A nanobody and an anti-sigma factor antagonist, one mutation at a time

The starting design is a 122-residue nanobody that sits against helices and neighbouring loops of an anti-sigma factor antagonist from Mycobacteriaceae. All structures and binding outcomes here are computational estimates, and none has been measured.

Target sequence: MSTSRSGAMMNADNHGRDRRFRVIPRRDGDVVVLQVRGDLDALTAPTLGTHLDIALAGAPSVLIVDITDVEFLASAGISMLVETHRLTSRADISLRVVAEGPATSRPIRMMRIDEVIDLYATVDDAMAAQLP

Starting design: EVQVVESGGGLVQPGGSLRLSCAASGFKSTFSWIIIGWYRQAPGNQHERVAIIIDIGITLYPDSVKGRFTISRDNAKNTGYLQMNSLKSEDTAVYYCATFLPGIGVDYTDYWGQGTQVTVSS

Folding the sequences together gives this model.
Amino acid sequence: MSTSRSGAMMNADNHGRDRRFRVIPRRDGDVVVLQVRGDLDALTAPTLGTHLDIALAGAPSVLIVDITDVEFLASAGISMLVETHRLTSRADISLRVVAEGPATSRPIRMMRIDEVIDLYATVDDAMAAQLP
Amino acid sequence: EVQVVESGGGLVQPGGSLRLSCAASGFKSTFSWIIIGWYRQAPGNQHERVAIIIDIGITLYPDSVKGRFTISRDNAKNTGYLQMNSLKSEDTAVYYCATFLPGIGVDYTDYWGQGTQVTVSS
């Protein structure tokens, strides 16, 4: 994973500009849901990675990554999803990605990454899906 | 302005190998941010993804080519590659290189090459 910006220093515009990236975890029994909001890119993907590490350490049967509220999905974000697919497949954890919209499901389908990563329109759909 | 050009196609016997190249130019963004994929289309079929490289070392393949095809990239040369080994007659198709640029609005812009024919026959 490469750094995209020289110097790594963000000029916060001295106004405290918030990129508003957040990962909101929750657990429902043997299911972990990570709701992701904001831009998912090289600067923010490590934060999602930390939440993924915590979620996977709990050995859930289903991991739902909800990117419906992601405003921009950069290549680093897509890379993170692919790496998560590899990790969960090895661990017999069902990865389900919730994505709907031009910023998220469209690029994934355009690239045909949805042939590997299971996409769902809503969290409810992802929760209802049977284990493969 | 933006150009994507494939090369390396041709006629090969079953079991043979080919290496396709995808030369990309005219991008304003750093090439390492660009996602590169190889797709193929046989007559009467939809495009099939045969490889995608999202980052150095992050690749995906369908089961039909896994273990036989390898995608790679050389960011210094703005070039992607598809190494195709153990070729079968069902691999016969036009192979297209596609590049995907993030960051224009909420969506990606895709650029496609013209395609290069790969024919596997005895």

Numbering runs sequentially along each chain and follows no antibody scheme. The binder's CDR2 lays I52, I54, I58 and L60 across a largely hydrophobic patch that includes target I78, V82, I113 and V116. Framework residues Y39, H47 and R49 hydrogen-bond with the target's M111 and R112 segment, and R49 pairs with target E115. CDR3 covers target P107, M110 and M111 and reaches the loop around target F72. Each round compares one binder mutation with the incumbent, the best design so far.

Q: Could you tell me whether I58->K is likely to hurt the interaction?

A: Yes, it is predicted to hurt badly. I58 rests against target S79 and V82, whereas the lysine variant cannot be placed on the target with confidence. A charge may be unwelcome beside the valine, though there are no reliable new contacts to confirm this.

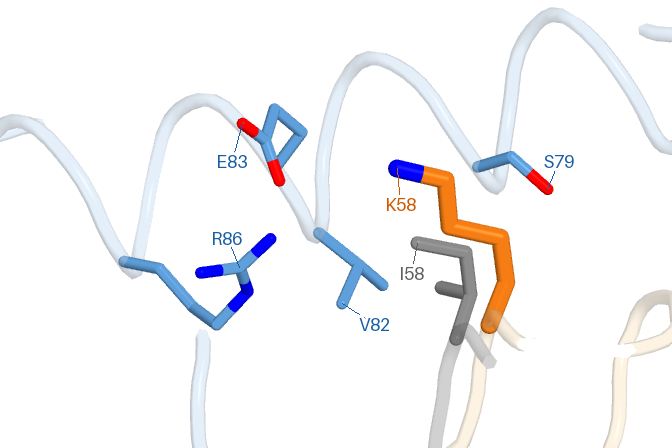
I58->K near target S79, V82, E83 and R86, with the old side chain gray, the new one orange and target residues blue. The close-ups each come from a single predicted structure, whose polar contacts are dashed; a bond that most other predictions lack is treated as absent in the text.

Q: True or false: the I58->R variant binds less tightly than the incumbent?

A: True, as modelled, though the loss is smaller than with lysine. Again no dependable binding arrangement emerges. Together the two rounds suggest that this spot prefers a compact hydrophobic group to a long, positive one.

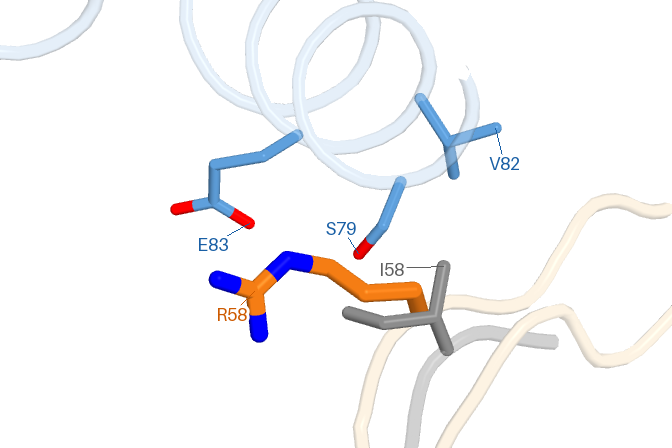
I58->R beside target S79, V82 and E83.

Q: Should I expect G103->D to boost binding?

A: No, expect little change. Glycine and aspartate both merely graze target F72, so the added carboxylate appears to find no partner. G103 stays.

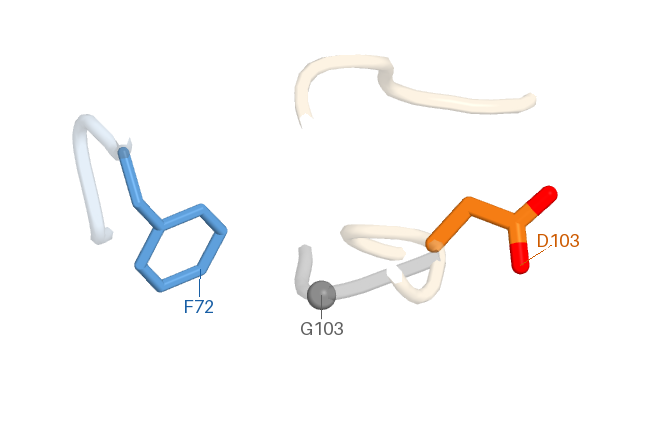
G103->D next to target F72.

Q: How would you rate D107->Y for binding?

A: Neutral, by prediction. A salt bridge with target R106 gives way to tyrosine packing against target P102. The two interactions may be of similar worth, and the incumbent keeps D107.

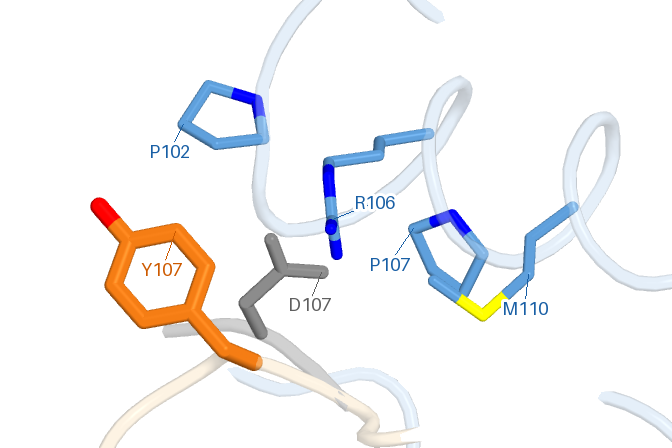
D107->Y with target P102, R106, P107 and M110.

Q: Does binding survive Y108->F intact?

A: Yes, computed binding is about the same. Removing the hydroxyl costs hydrogen bonds to the backbone of target L73 and S75, but the ring still lies on target P107, M110 and M111, and its own backbone bonds to target R106. That may offset the losses, which include binder D107's salt bridge. With nothing gained overall, Y108 stays.

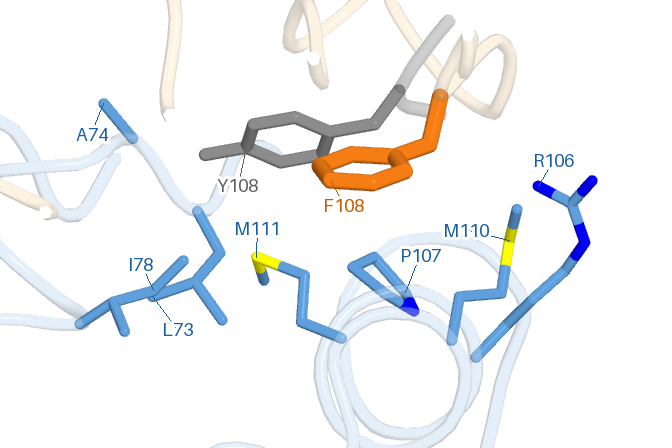
Y108->F among target L73, R106, P107, M110 and M111.

Q: Is I54->F likely to hurt the interaction?

A: No, it is predicted to help. Phenylalanine keeps the contacts with target I78, S79, V82 and I113 and leaves target S75, which gains a hydrogen bond from binder D55. Binder I52, I58 and L60 each lose some packing, but the larger ring plausibly fills this hydrophobic patch better. F54 is carried forward.

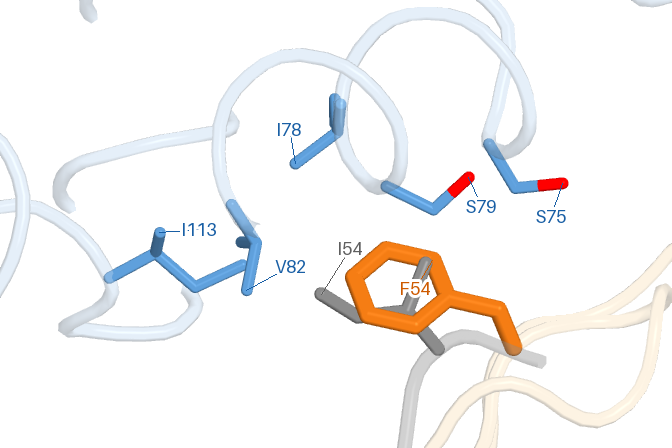
I54->F against target S75, I78, S79, V82 and I113.

Q: True or false: I104->G makes binding weaker than the incumbent's?

A: False; modelled binding is tighter. The isoleucine has no consistent contact with the target, and glycine only brushes target E71, F72 and L73. Next door, however, binder G103 gains a main-chain hydrogen bond with target L73, and farther off binder I52 regains target M111. Glycine's flexibility probably lets CDR3 settle against the target loop. G104 joins F54 in the incumbent.

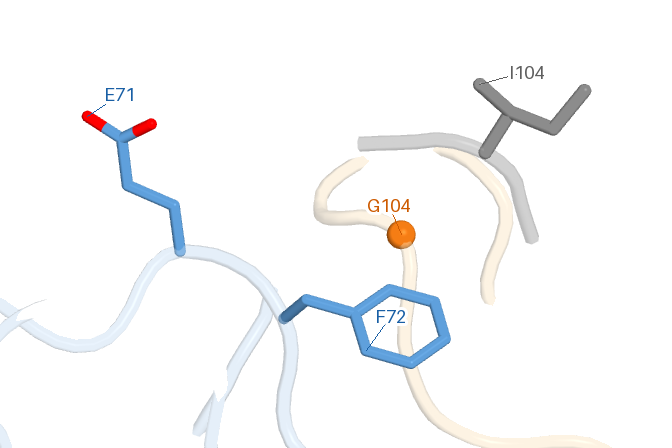
I104->G near target E71 and F72.

Q: Should I expect G105->K to strengthen binding?

A: No, expect a steep decline. The backbone of G105 hydrogen-bonds to that of target E71, while lysine only skims target E71, F72 and A103. The bond from binder G103 to target L73 also goes, as does binder Y108's contact with target R106. A side chain here seems to disturb the whole loop's fit.

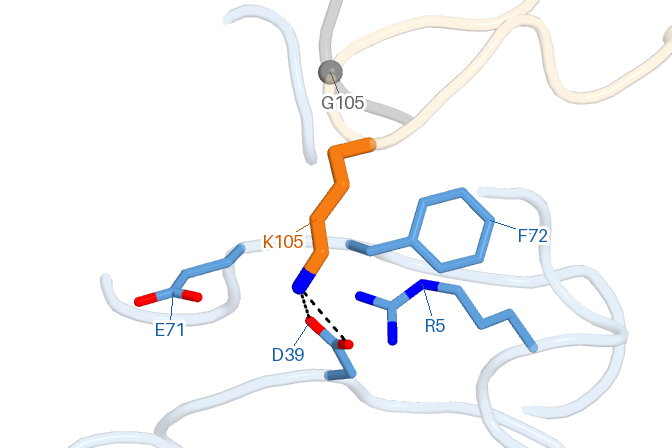
G105->K with target R5, D39, E71 and F72, the old binder superimposed on the new pose.

Q: How does Y108->F rate now that F54 and G104 are present?

A: Harmful, by prediction. The ring keeps target P107 and M110 and trades target R106 for M111. Meanwhile binder P102 leaves target I78, and binder G103 loses its bond to target L73. That bond is absent in the starting design, which may be why the same mutation costs more here.

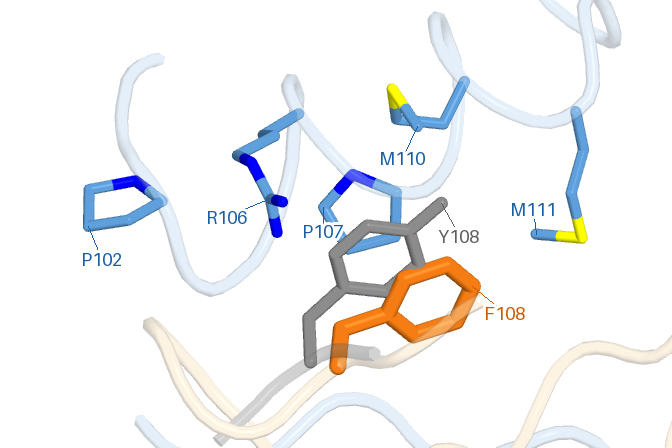
Y108->F beside target P102, R106, P107, M110 and M111.

Q: Does binding come through G105->Y intact?

A: No, it is predicted to weaken. Tyrosine forfeits the backbone bond to target E71 and finds no lasting contact in return, while binder Y108 slips off target R106. Since an uncharged ring also does harm, lysine's charge is unlikely to be the whole problem.

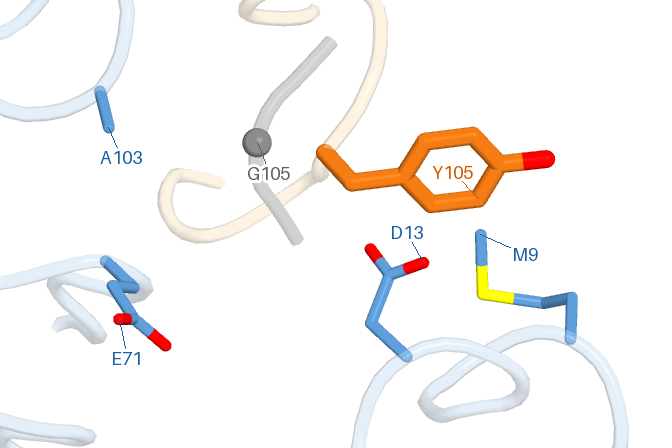
G105->Y with target M9, D13, E71 and A103.

Q: Would you say I56->N is likely to hurt the interaction?

A: No, it is expected to help greatly. Isoleucine hardly reaches target S79, whereas asparagine hydrogen-bonds to it. Exchanging an underused greasy group for an amide with a polar partner apparently far outweighs the lost contact between binder P102 and target S75. N56 is kept alongside F54 and G104.

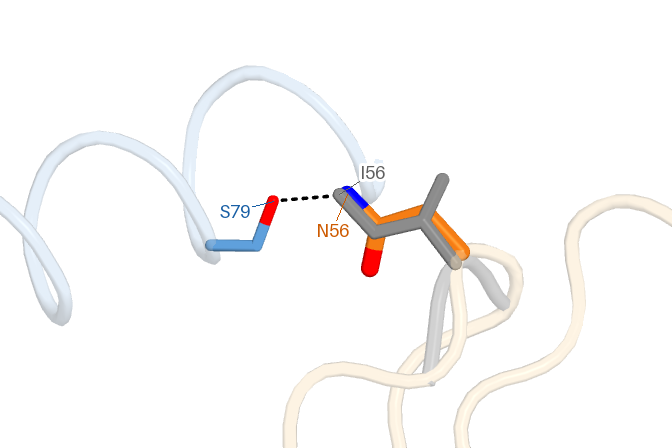
I56->N next to target S79.

Q: True or false: the F100->Y variant binds less tightly than the incumbent?

A: True, as computed. Tyrosine keeps target M111 and adds M110, and binder Y108 bonds to the backbone of target L73 and S75. However, framework Y39 loses its packing on target M111 and R112, and framework R49 its packing on R112. Accommodating the hydroxyl may cost the framework more than CDR3 gains.

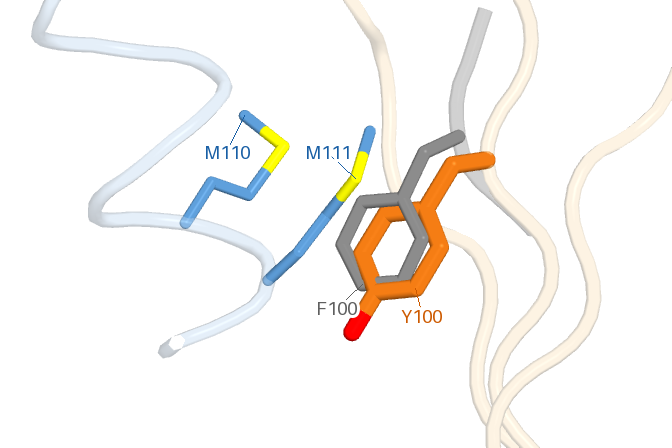
F100->Y against target M110 and M111.

Q: With N56 in place, should I expect a boost from Y108->F?

A: No, expect a decline. Phenylalanine retains target P107 and M110, adding contact with target M111 and a backbone bond to target R106. Some packing is gained elsewhere too, but binder F54 loses target I113, and binder P102 loses target A74 and I78. These mixed changes offer no clear explanation.

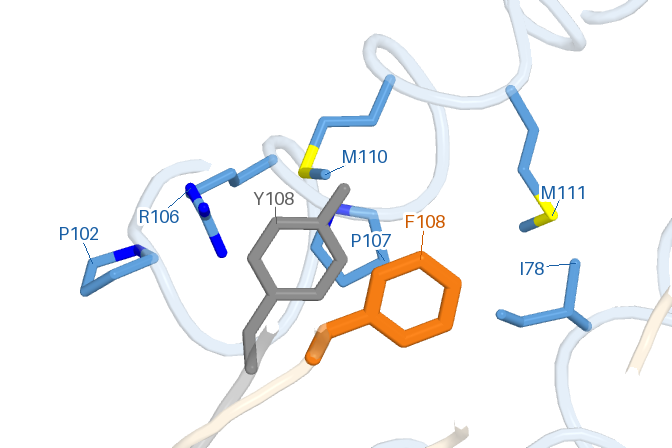
Y108->F among target I78, R106, P107, M110 and M111.

Q: How would you rate G105->F?

A: Harmful, according to the prediction. In this incumbent G105 lightly touches target P102 and A103, while phenylalanine holds no stable contact. Binder G103 loses its bond to target L73, and binder F54 parts from target I113. As with lysine and tyrosine, the loop probably needs glycine's small size or backbone freedom.

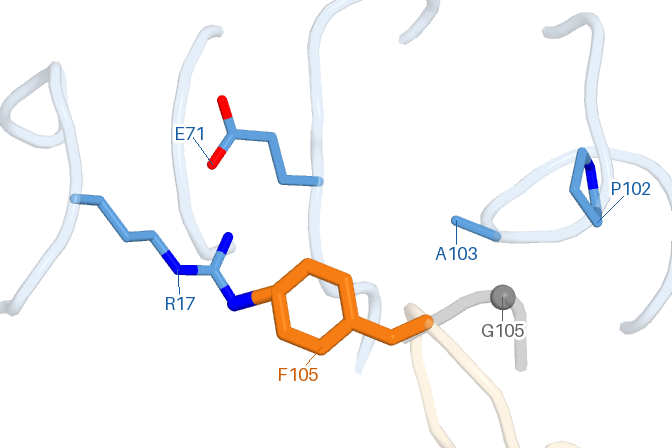
G105->F with target R17, E71, P102 and A103.

Q: Does binding survive L60->D intact?

A: No, modelled binding weakens. Leucine lies against target V116; aspartate instead touches target V82 and forms a salt bridge with target R86. Stripping water from a carboxylate is costly, and beside this hydrophobic patch the new ion pair may not repay it.

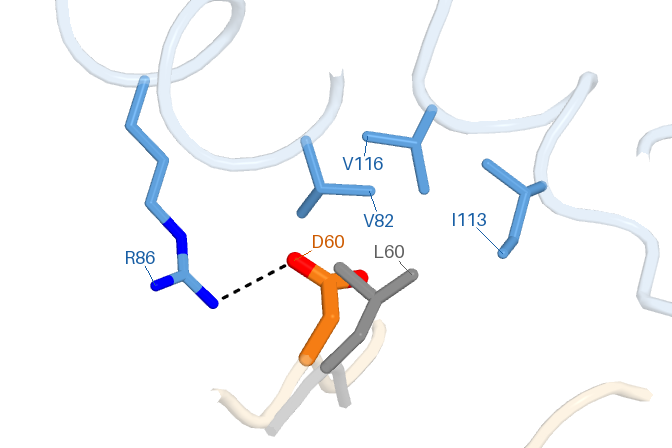
L60->D near target V82, R86, I113 and V116.

Q: Could you tell me whether F100->L is likely to hurt binding?

A: Yes, the predicted loss is large. Leucine still meets target M111, while binder P102 loses target I78 and binder D110 gains target M110. These modest shifts do not explain so large a drop, though the flat ring may support CDR3 in a way leucine cannot.

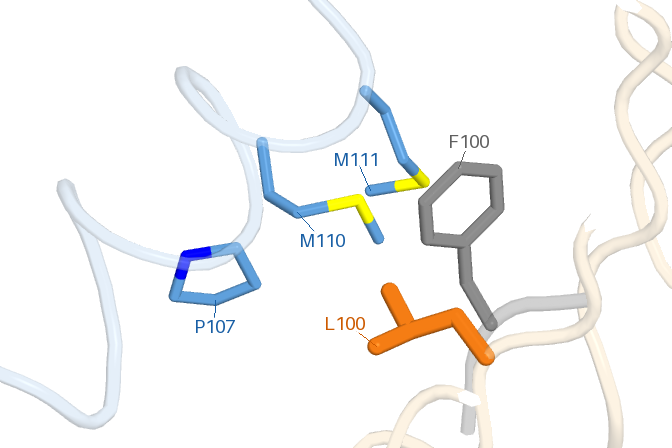
F100->L beside target P107, M110 and M111.

The best design overall is I54->F/I56->N/I104->G, which has a confidently modelled interface and is predicted to bind far better than the start.

Final sequence: EVQVVESGGGLVQPGGSLRLSCAASGFKSTFSWIIIGWYRQAPGNQHERVAIIFDNGITLYPDSVKGRFTISRDNAKNTGYLQMNSLKSEDTAVYYCATFLPGGGVDYTDYWGQGTQVTVSS

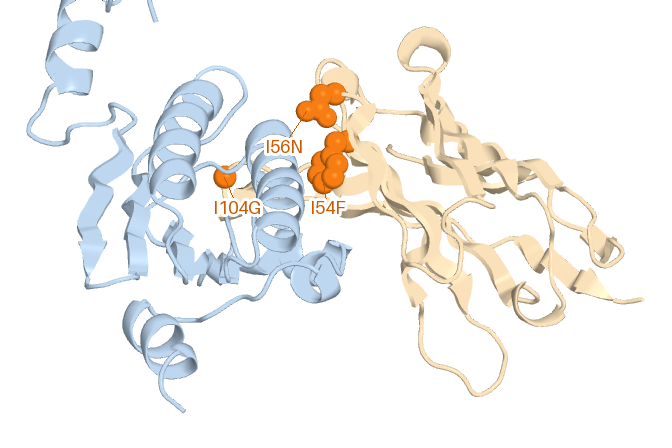
The whole final complex, with the target pale blue, the binder pale orange and side chains that differ from the start as orange spheres.

Against this target, the predictions favor a hydrophobic CDR2 core with polar partners for the nearby serines. That means phenylalanine at binder position 54 over target I78, V82 and I113, flanked by binder I58 and L60, with binder D55 and N56 hydrogen-bonding to target S75 and S79. Framework Y39, H47 and R49 hold the target around M111, R112 and E115, although no round tests them directly.

In CDR3, the predictions favor phenylalanine at 100 against target M111, tyrosine at 108 against target P107 and M110, and glycines at 104 and 105, which seem to let binder G103 pair with the backbone of target L73. Binder positions 103 and 107 each tolerate the one substitution tried. The changes to avoid, as modelled, are a positive charge at 58, aspartate at 60, bulky side chains at 105, tyrosine or leucine at 100, and phenylalanine at 108 once F54 and G104 are in place.